The starting design was a 65-residue minibinder, two helices joined by a loop, set against a mostly helical surface of an FCD domain-containing protein from Limosilactobacillus. The structures and binding effects described here came from computation, so they are plausible guesses rather than measurements.

Target sequence: MTMNEIINFHGGHYRISLLKSIYRVRNQIEADIIRLAAGRHDEEGLRQAKYALARMANAETEKDRSAEYFNFIHALAMASENDVYPLLVNNFKPIYLTLGRWTCENMRSADFQREGQHLLDLVSAGQAEAAVQDNVNLIRKNYQLLSGQDDLELG

Starting binder: SIEELDRLIRLLEKTISAMRDIIKALEDDDDADDDLIEEFKSMLKSLERILSFVRFEKAKAERAQ

Predicted starting complex, target first:
């Protein structure tokens, strides 16, 4: 319920600045994870990421798709081979579930799947900086989808 | 490695600063739900514990050099 106020709150300037702050934090954490995952190529973490995308493709509800997107990010954190990153991702789970559900409600399931698979392909190929930039673009797109704005600055 | 621990410390410090700013903005907002504020405070407390752990690990690694 509390996270839904962030997602369902319309029209307030101060809520947009809150959304910006959340996406900036996500970008910083995910950039580190993606760079490390692409460099380390931990087979189990990448396999779990692939399984999460498959379950997301078969999910019946936006809630379940959002949960599998969280599992995808968590699997990439595991693939970084640094145990602190999964702890960080778990700490932000309520934010991931809330924003992910809203994104799934406002974007075609096939598009969301294709975006996740493309990111995973880049990570699996060891293309760290390309994967980081791809995720920056995904975060900007998701921010624009939720806010109607294109003014998110990512560092 | 010490470089990785430094990078993590910098990330955690930025994240904690951003979380404090979020909590302050919510506390100044008469319309903000107390449950939302408490959830962000819980996230902040967890981040502070993680930062303390990583700083301890860095100090430990520095003494072992």
């Amino acid at each position: 319920m509390t996270m839904n106020e962030i997602i369902n709150f319309h029209g307030g300037h101060y809520r947009i600045s809150l959304l910006k702050s959340i996406y900036r934090v996500r970008n910083q954490i995910e950039a580190d994870i993606i760079r490390l995952a692409a460099g380390r190529h931990d087979e189990e973490g990448l396999r779990q990421a692939k399984y999460a995308l498959a379950r997301m493709a078969n999910a019946e509800t936006e809630k379940d798709r959002s949960a599998e997107y969280f599992n995808f990010i968590h699997a990439l954190a595991m693939a970084s081979e640094n145990d602190v990153y999964p702890l960080l991702v778990n700490n932000f789970k309520p934010i991931y579930l809330t924003l992910g559900r809203w994104t799934c409600e406002n974007m075609r399931s096939a598009d969301f799947q294709r975006e996740g698979q493309h990111l995973l392909d880049l990570v699996s190929a060891g293309q760290a900086e390309a994967a980081v930039q791809d995720n920056v673009n995904l975060i900007r797109k998701n921010y624009q989808l939720l806010s109607g704005q294109d003014d998110l600055e990512l560092g | 490695s010490i470089e990785e621990l430094d990078r993590l410390i910098r990330l955690l410090e930025k994240t904690i600063s951003a979380m404090r700013d979020i909590i302050k903005a919510l506390e100044d907002d008469d319309d903000a739900d107390d449950d939302l504020i408490e959830e962000f405070k819980s996230m902040l407390k967890s981040l502070e514990r993680i930062l303390s752990f990583v700083r301890f690990e860095k100090a430990k690694a520095e003494r072992a050099q």

Along the binder's first helix, E4 formed a salt bridge with target R40, L8 lay against target V84 and Y85, and L11 against target Q28 and I29. Binder I22 met target L18 and S21, while T15, M19 and the second helix's L47 gathered around target F92. In the loop, D29 paired with target R15. Along the second helix, L36 and F40 touched target M3, and I50 and V54 rested on target L87 and V84, respectively. Binder M43 nestled against target N91, P94 and I95, with a backbone hydrogen bond to N91.

The first mutant, M43H, was predicted to bind far less favorably than the starting design. The model could no longer place the binder reliably. Methionine had offered a flexible, nonpolar chain to target P94 and I95, and a rigid, polar ring probably suited that greasy patch poorly.

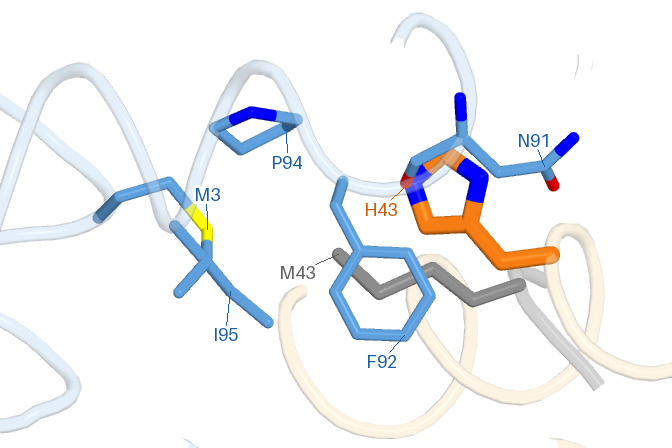
M43H near target N91, F92, P94 and I95, with the old side chain in gray, the new one in orange and target residues in blue. Dashes in these pictures mark polar contacts in a single prediction; some don't hold up in repeat predictions, and the text doesn't count them.

Predicted engagement of the target by R7W/A32V/L36K waned sharply, leaving no dependable pose. Binder R7 and A32 had made no lasting contacts, whereas L36 had leaned on target M3 and I6. Putting a charge beside those hydrophobic residues may have been costly, but the three mutations could not be judged separately.

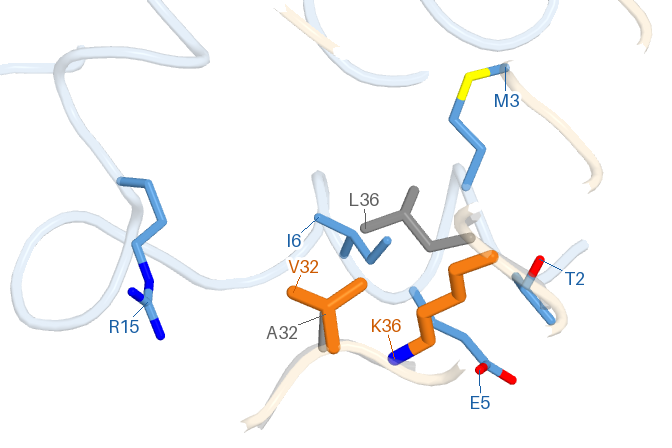
L36K and A32V with target T2, M3, E5, I6 and R15.

With R7H alone, binding was expected to be better. Arginine had found no stable partner, but histidine lay against target D32 and formed a hydrogen bond with it. The shorter, less mobile side chain may have held its donor at a better distance from the carboxylate. This mutant became the working design.

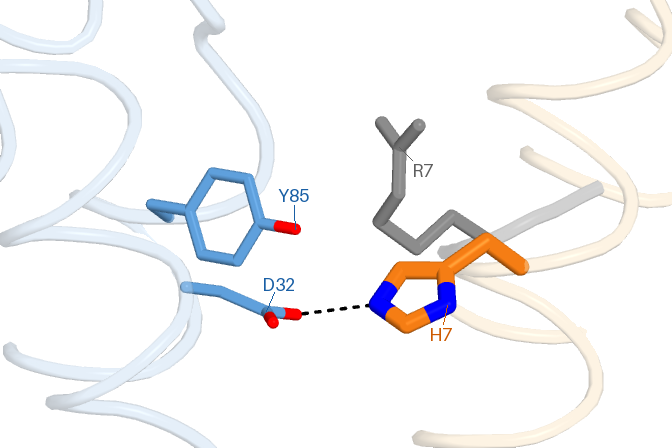
R7H with target D32 and Y85.

The binder carrying L12Y/D31Y/F40Y was computed to bind very unfavorably compared with the working design, and its placement became uncertain. Binder L12 had only grazed target L88, and D31 target M1 and R15, but F40 had sat against target M3 and I95. A hydroxyl added in that nonpolar setting could have been the trouble, as could the bulk of either other tyrosine.

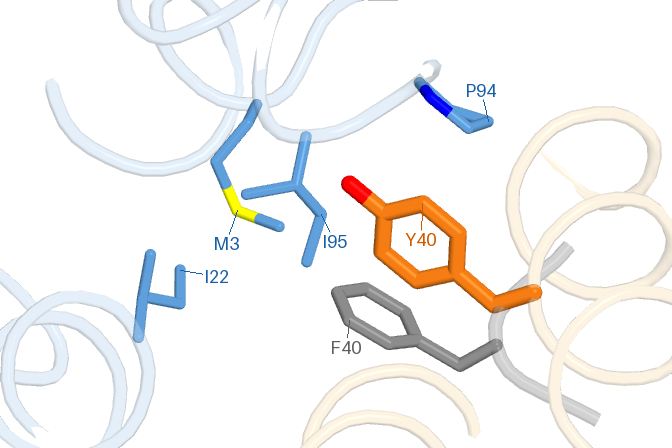
F40Y with target M3, I22, P94 and I95.

Against the target, D33S was predicted to perform on par with the working design. There, the loop aspartate had touched target M1 and hydrogen-bonded to its backbone, while serine merely brushed target E5. Binder D31 gained target F9, and binder L36 and E39 lost target M3 and P94, respectively. The aspartate's contacts seemed dispensable, but the mutation offered no advantage and was not kept.

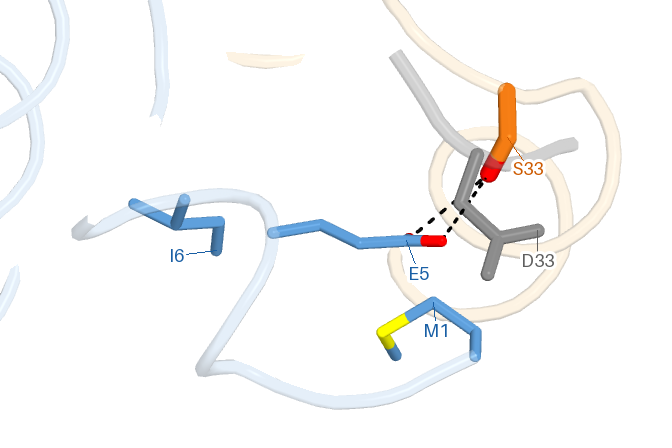
D33S with target M1, E5 and I6.

In simulations of the complex, I22M/A25E/D31N was predicted to bind more favorably than the working design. Methionine kept isoleucine's contacts with target L18 and S21. Where alanine had made no regular contact, glutamate reached target Y14, formed a backbone hydrogen bond with it and also hydrogen-bonded to target S17. Binder position 31 stayed peripheral, and L36 and F40 let go of target M3. The new polar contacts were a plausible source of the gain, although A25E was not tested alone. All three mutations were carried forward.

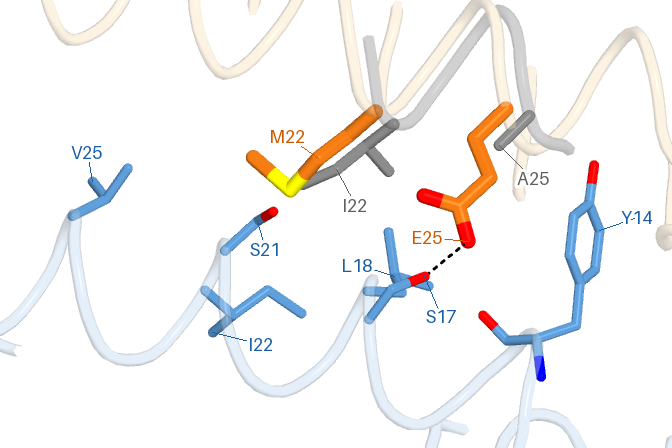
I22M and A25E with target Y14, S17, L18, S21, I22 and V25.

Modelled engagement by M43I persisted essentially unchanged. Isoleucine retained the backbone hydrogen bond to target N91 and the contact with target I95, while trading target P94 for F92. Unlike histidine, it preserved the aliphatic character of the position, which probably explained why it was tolerated. The working design kept methionine.

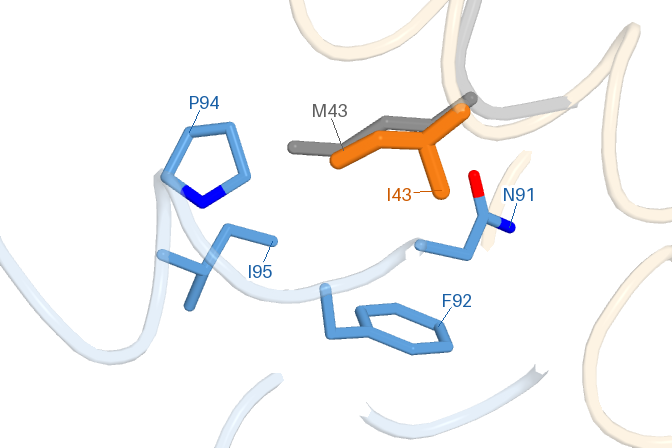
M43I with target N91, F92, P94 and I95.

With F53Y, binding was expected to be comparable. Neither ring stayed in touch with the target from this point on the second helix, so the added hydroxyl apparently had little to act on. The mutation was left out.

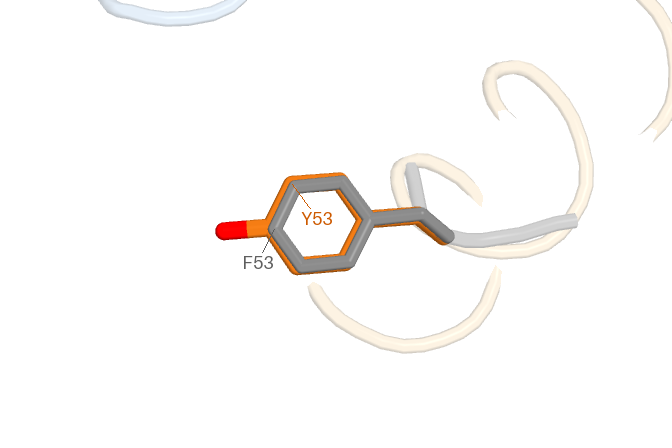
F53Y, with no target residue close enough to be drawn.

The binder carrying L8A/T15L/M43I was computed to bind unfavorably compared with the working design. Alanine still touched target V84 but lost Y85. Leucine at position 15 left target F92 for V25, I29 and L88, and isoleucine at 43 again exchanged target P94 for F92. Elsewhere, binder L11 shifted from target I29 to Y85, binder F40 and V54 lost their holds on target I95 and V84, and binder D33 came near the like-charged target E5. Since M43I alone had been neutral, suspicion fell on the first-helix mutations.

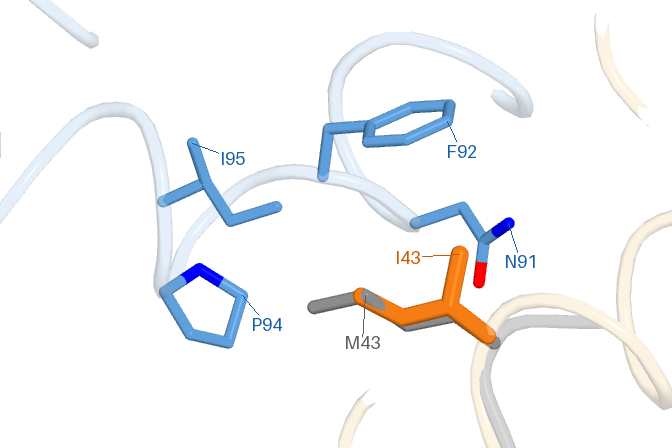
M43I with target N91, F92, P94 and I95.

E4D/H7Y/L11I was predicted to perform far worse than the working design, and no trustworthy complex emerged. Each mutation altered an existing contact. Aspartate had less reach than glutamate for the salt bridge to target R40, tyrosine was larger than the histidine bonded to target D32, and isoleucine branched closer to the backbone than the leucine on target Q28 and I29. Any or all of these changes could have spoiled the fit.

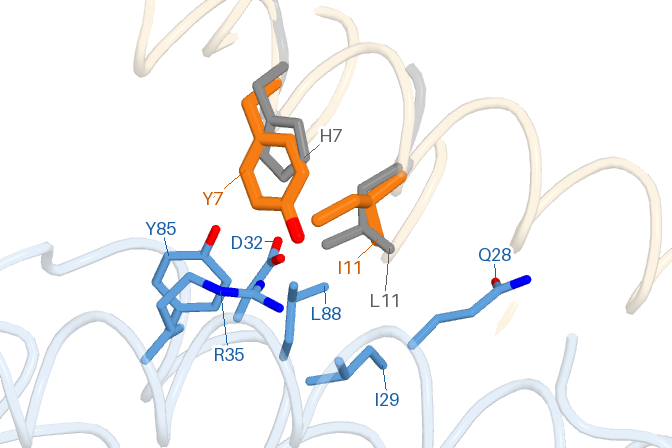
L11I and H7Y, laid onto the earlier design's pose, with target Q28, I29, D32, R35, Y85 and L88.

On its own, L8A was predicted to bind less favorably than the working design. Leucine had spanned target V84 and Y85, whereas alanine's methyl group reached only V84. Binder L11 picked up target Y85, L12 met target L88 and M43 moved from target P94 to F92, but these adjustments evidently did not compensate. This single mutation suggested that the nonpolar bulk of L8 mattered, and it could account for the earlier setback with L8A/T15L/M43I.

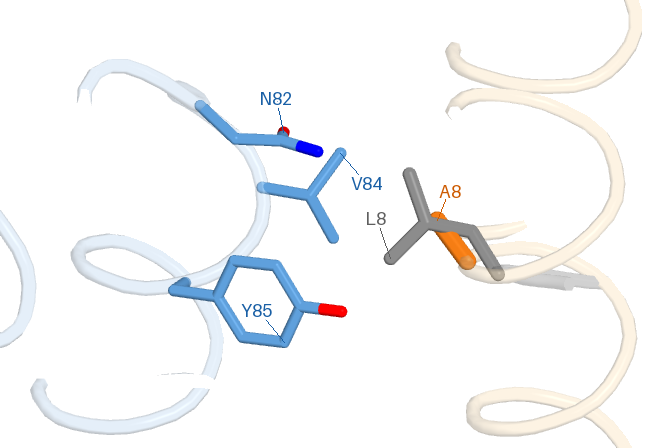
L8A with target N82, V84 and Y85.

Predicted engagement by L5Q/K14R/S46G intensified. The mutated residues' own contacts did not explain this: position 5 still had no consistent partner, 14 only skimmed target Q28, and 46 only skimmed target N91. Elsewhere, binder F40 gained target I22, and M43 switched from target P94 to F92. A subtle reseating of the second helix may have helped, but no one mutation could be credited. The three together entered the working design.

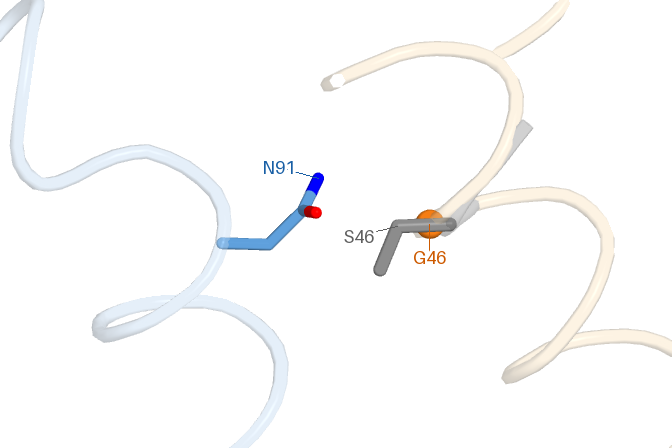
S46G beside target N91.

With M43W, binding was expected to be poorer. Tryptophan kept the backbone hydrogen bond to target N91 and the contact with target I95, but touched target P94 in place of F92. Binder L11, E39 and F40 also lost target I29, P94 and I22, respectively. Isoleucine had been tolerated here and histidine had not, so the site appeared to prefer a medium-sized aliphatic chain to a ring, even a largely hydrophobic one. Methionine stayed.

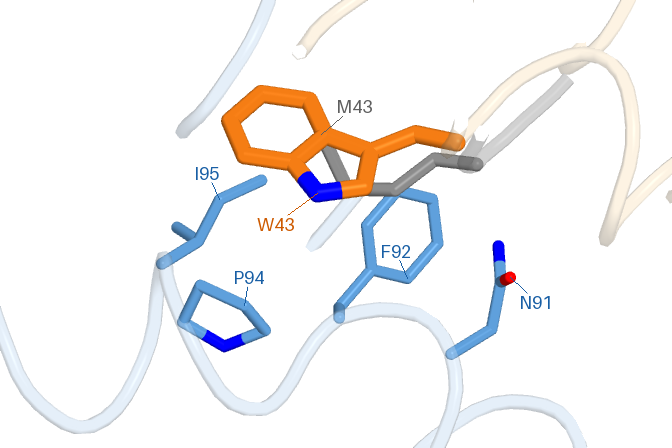
M43W with target N91, F92, P94 and I95.

The binder carrying L8A/T15L/F53Y was computed to bind comparably to the working design. Alanine again lost target Y85, and leucine at 15 again exchanged target F92 for V25, I29 and L88. This time Y53 lay against target D83 and L87 and hydrogen-bonded to D83, while binder R14 bonded to target Q28. Binder L11, F40 and V54 lost target I29, I22 and V84, respectively. The new contacts may have offset the cost of L8A, though F53Y alone had been neutral in an earlier background and T15L was never isolated. None of the mutations was adopted.

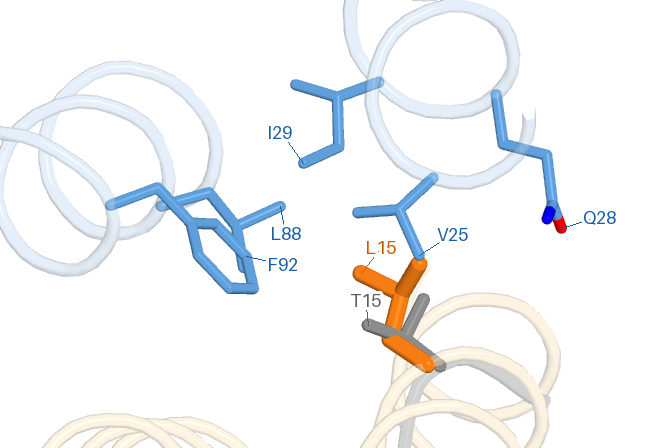
T15L with target V25, Q28, I29, L88 and F92.

Against the target, L8A/E39F/M43I was predicted to perform worse than the working design. Phenylalanine extended position 39's contact from target P94 to include I95, and isoleucine reproduced methionine's contacts. Binder L12 gained target L88, F53 gained target L87, and I50 traded target L88 for N91. Yet alanine once more fell short of target Y85, and the extra contacts apparently failed to repay that loss. The mutant was set aside.

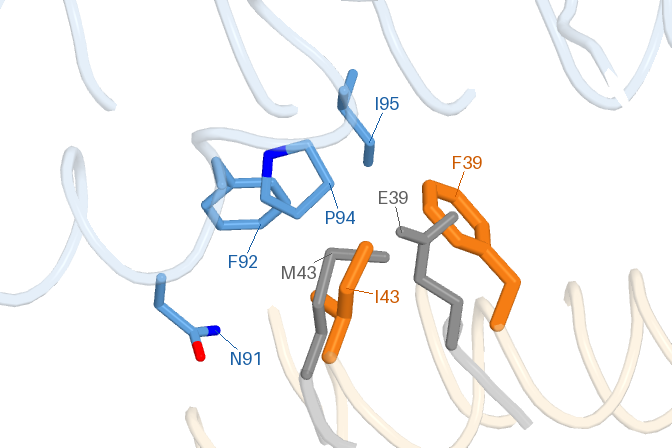
M43I and E39F with target N91, F92, P94 and I95.

M43I, retested alone in the current background, was predicted to bind as favorably as the working design. Both side chains touched target F92 and I95, and the backbone hydrogen bond to target N91 remained. The two residues again looked interchangeable, and methionine was retained.

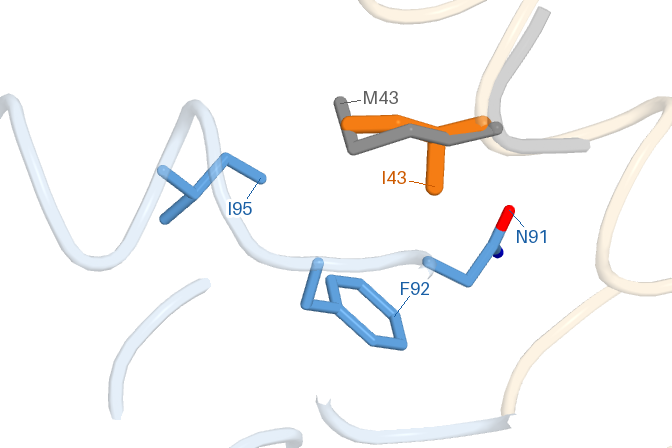
M43I with target N91, F92 and I95.

The best design overall was therefore L5Q/R7H/K14R/I22M/A25E/D31N/S46G. It was predicted to bind far better than the starting design, with a confidently modelled interface.

Final binder: SIEEQDHLIRLLERTISAMRDMIKELEDDDNADDDLIEEFKSMLKGLERILSFVRFEKAKAERAQ

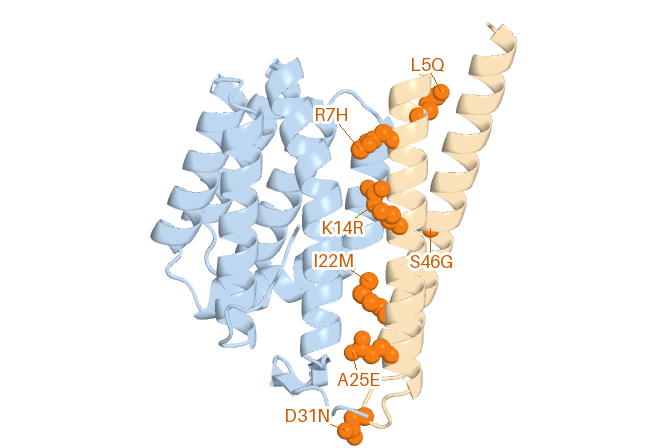
The whole final complex, with the target in pale blue, the binder in pale orange and side chains that differ from the start as orange spheres.

For this target, the predictions favored a hydrophobic center flanked by polar anchors. Binder T15, M19, M43 and L47 surrounded target F92, L11 covered target Q28 and I29, I50 and V54 lay along target V84, L87 and L88, and M22, L26 and F40 shared the patch around target L18 and I22. The clearest preferences were for leucine's bulk at binder position 8, against target V84 and Y85, and for methionine or isoleucine at 43, against target F92 and I95.

At one end, the favored design paired E4 with target R40 and H7 with target D32, where histidine outperformed arginine. At the other, E25 bonded to target S17 and D29 to target R15. Of these anchors, only H7 was tested by itself. The predictions argued against alanine at 8 and against histidine or tryptophan at 43. More tentatively, because the evidence came from combined mutations, they discouraged disturbing positions 4, 7 and 11 together, placing a charge at 36, or crowding 12, 31 and 40 with tyrosines.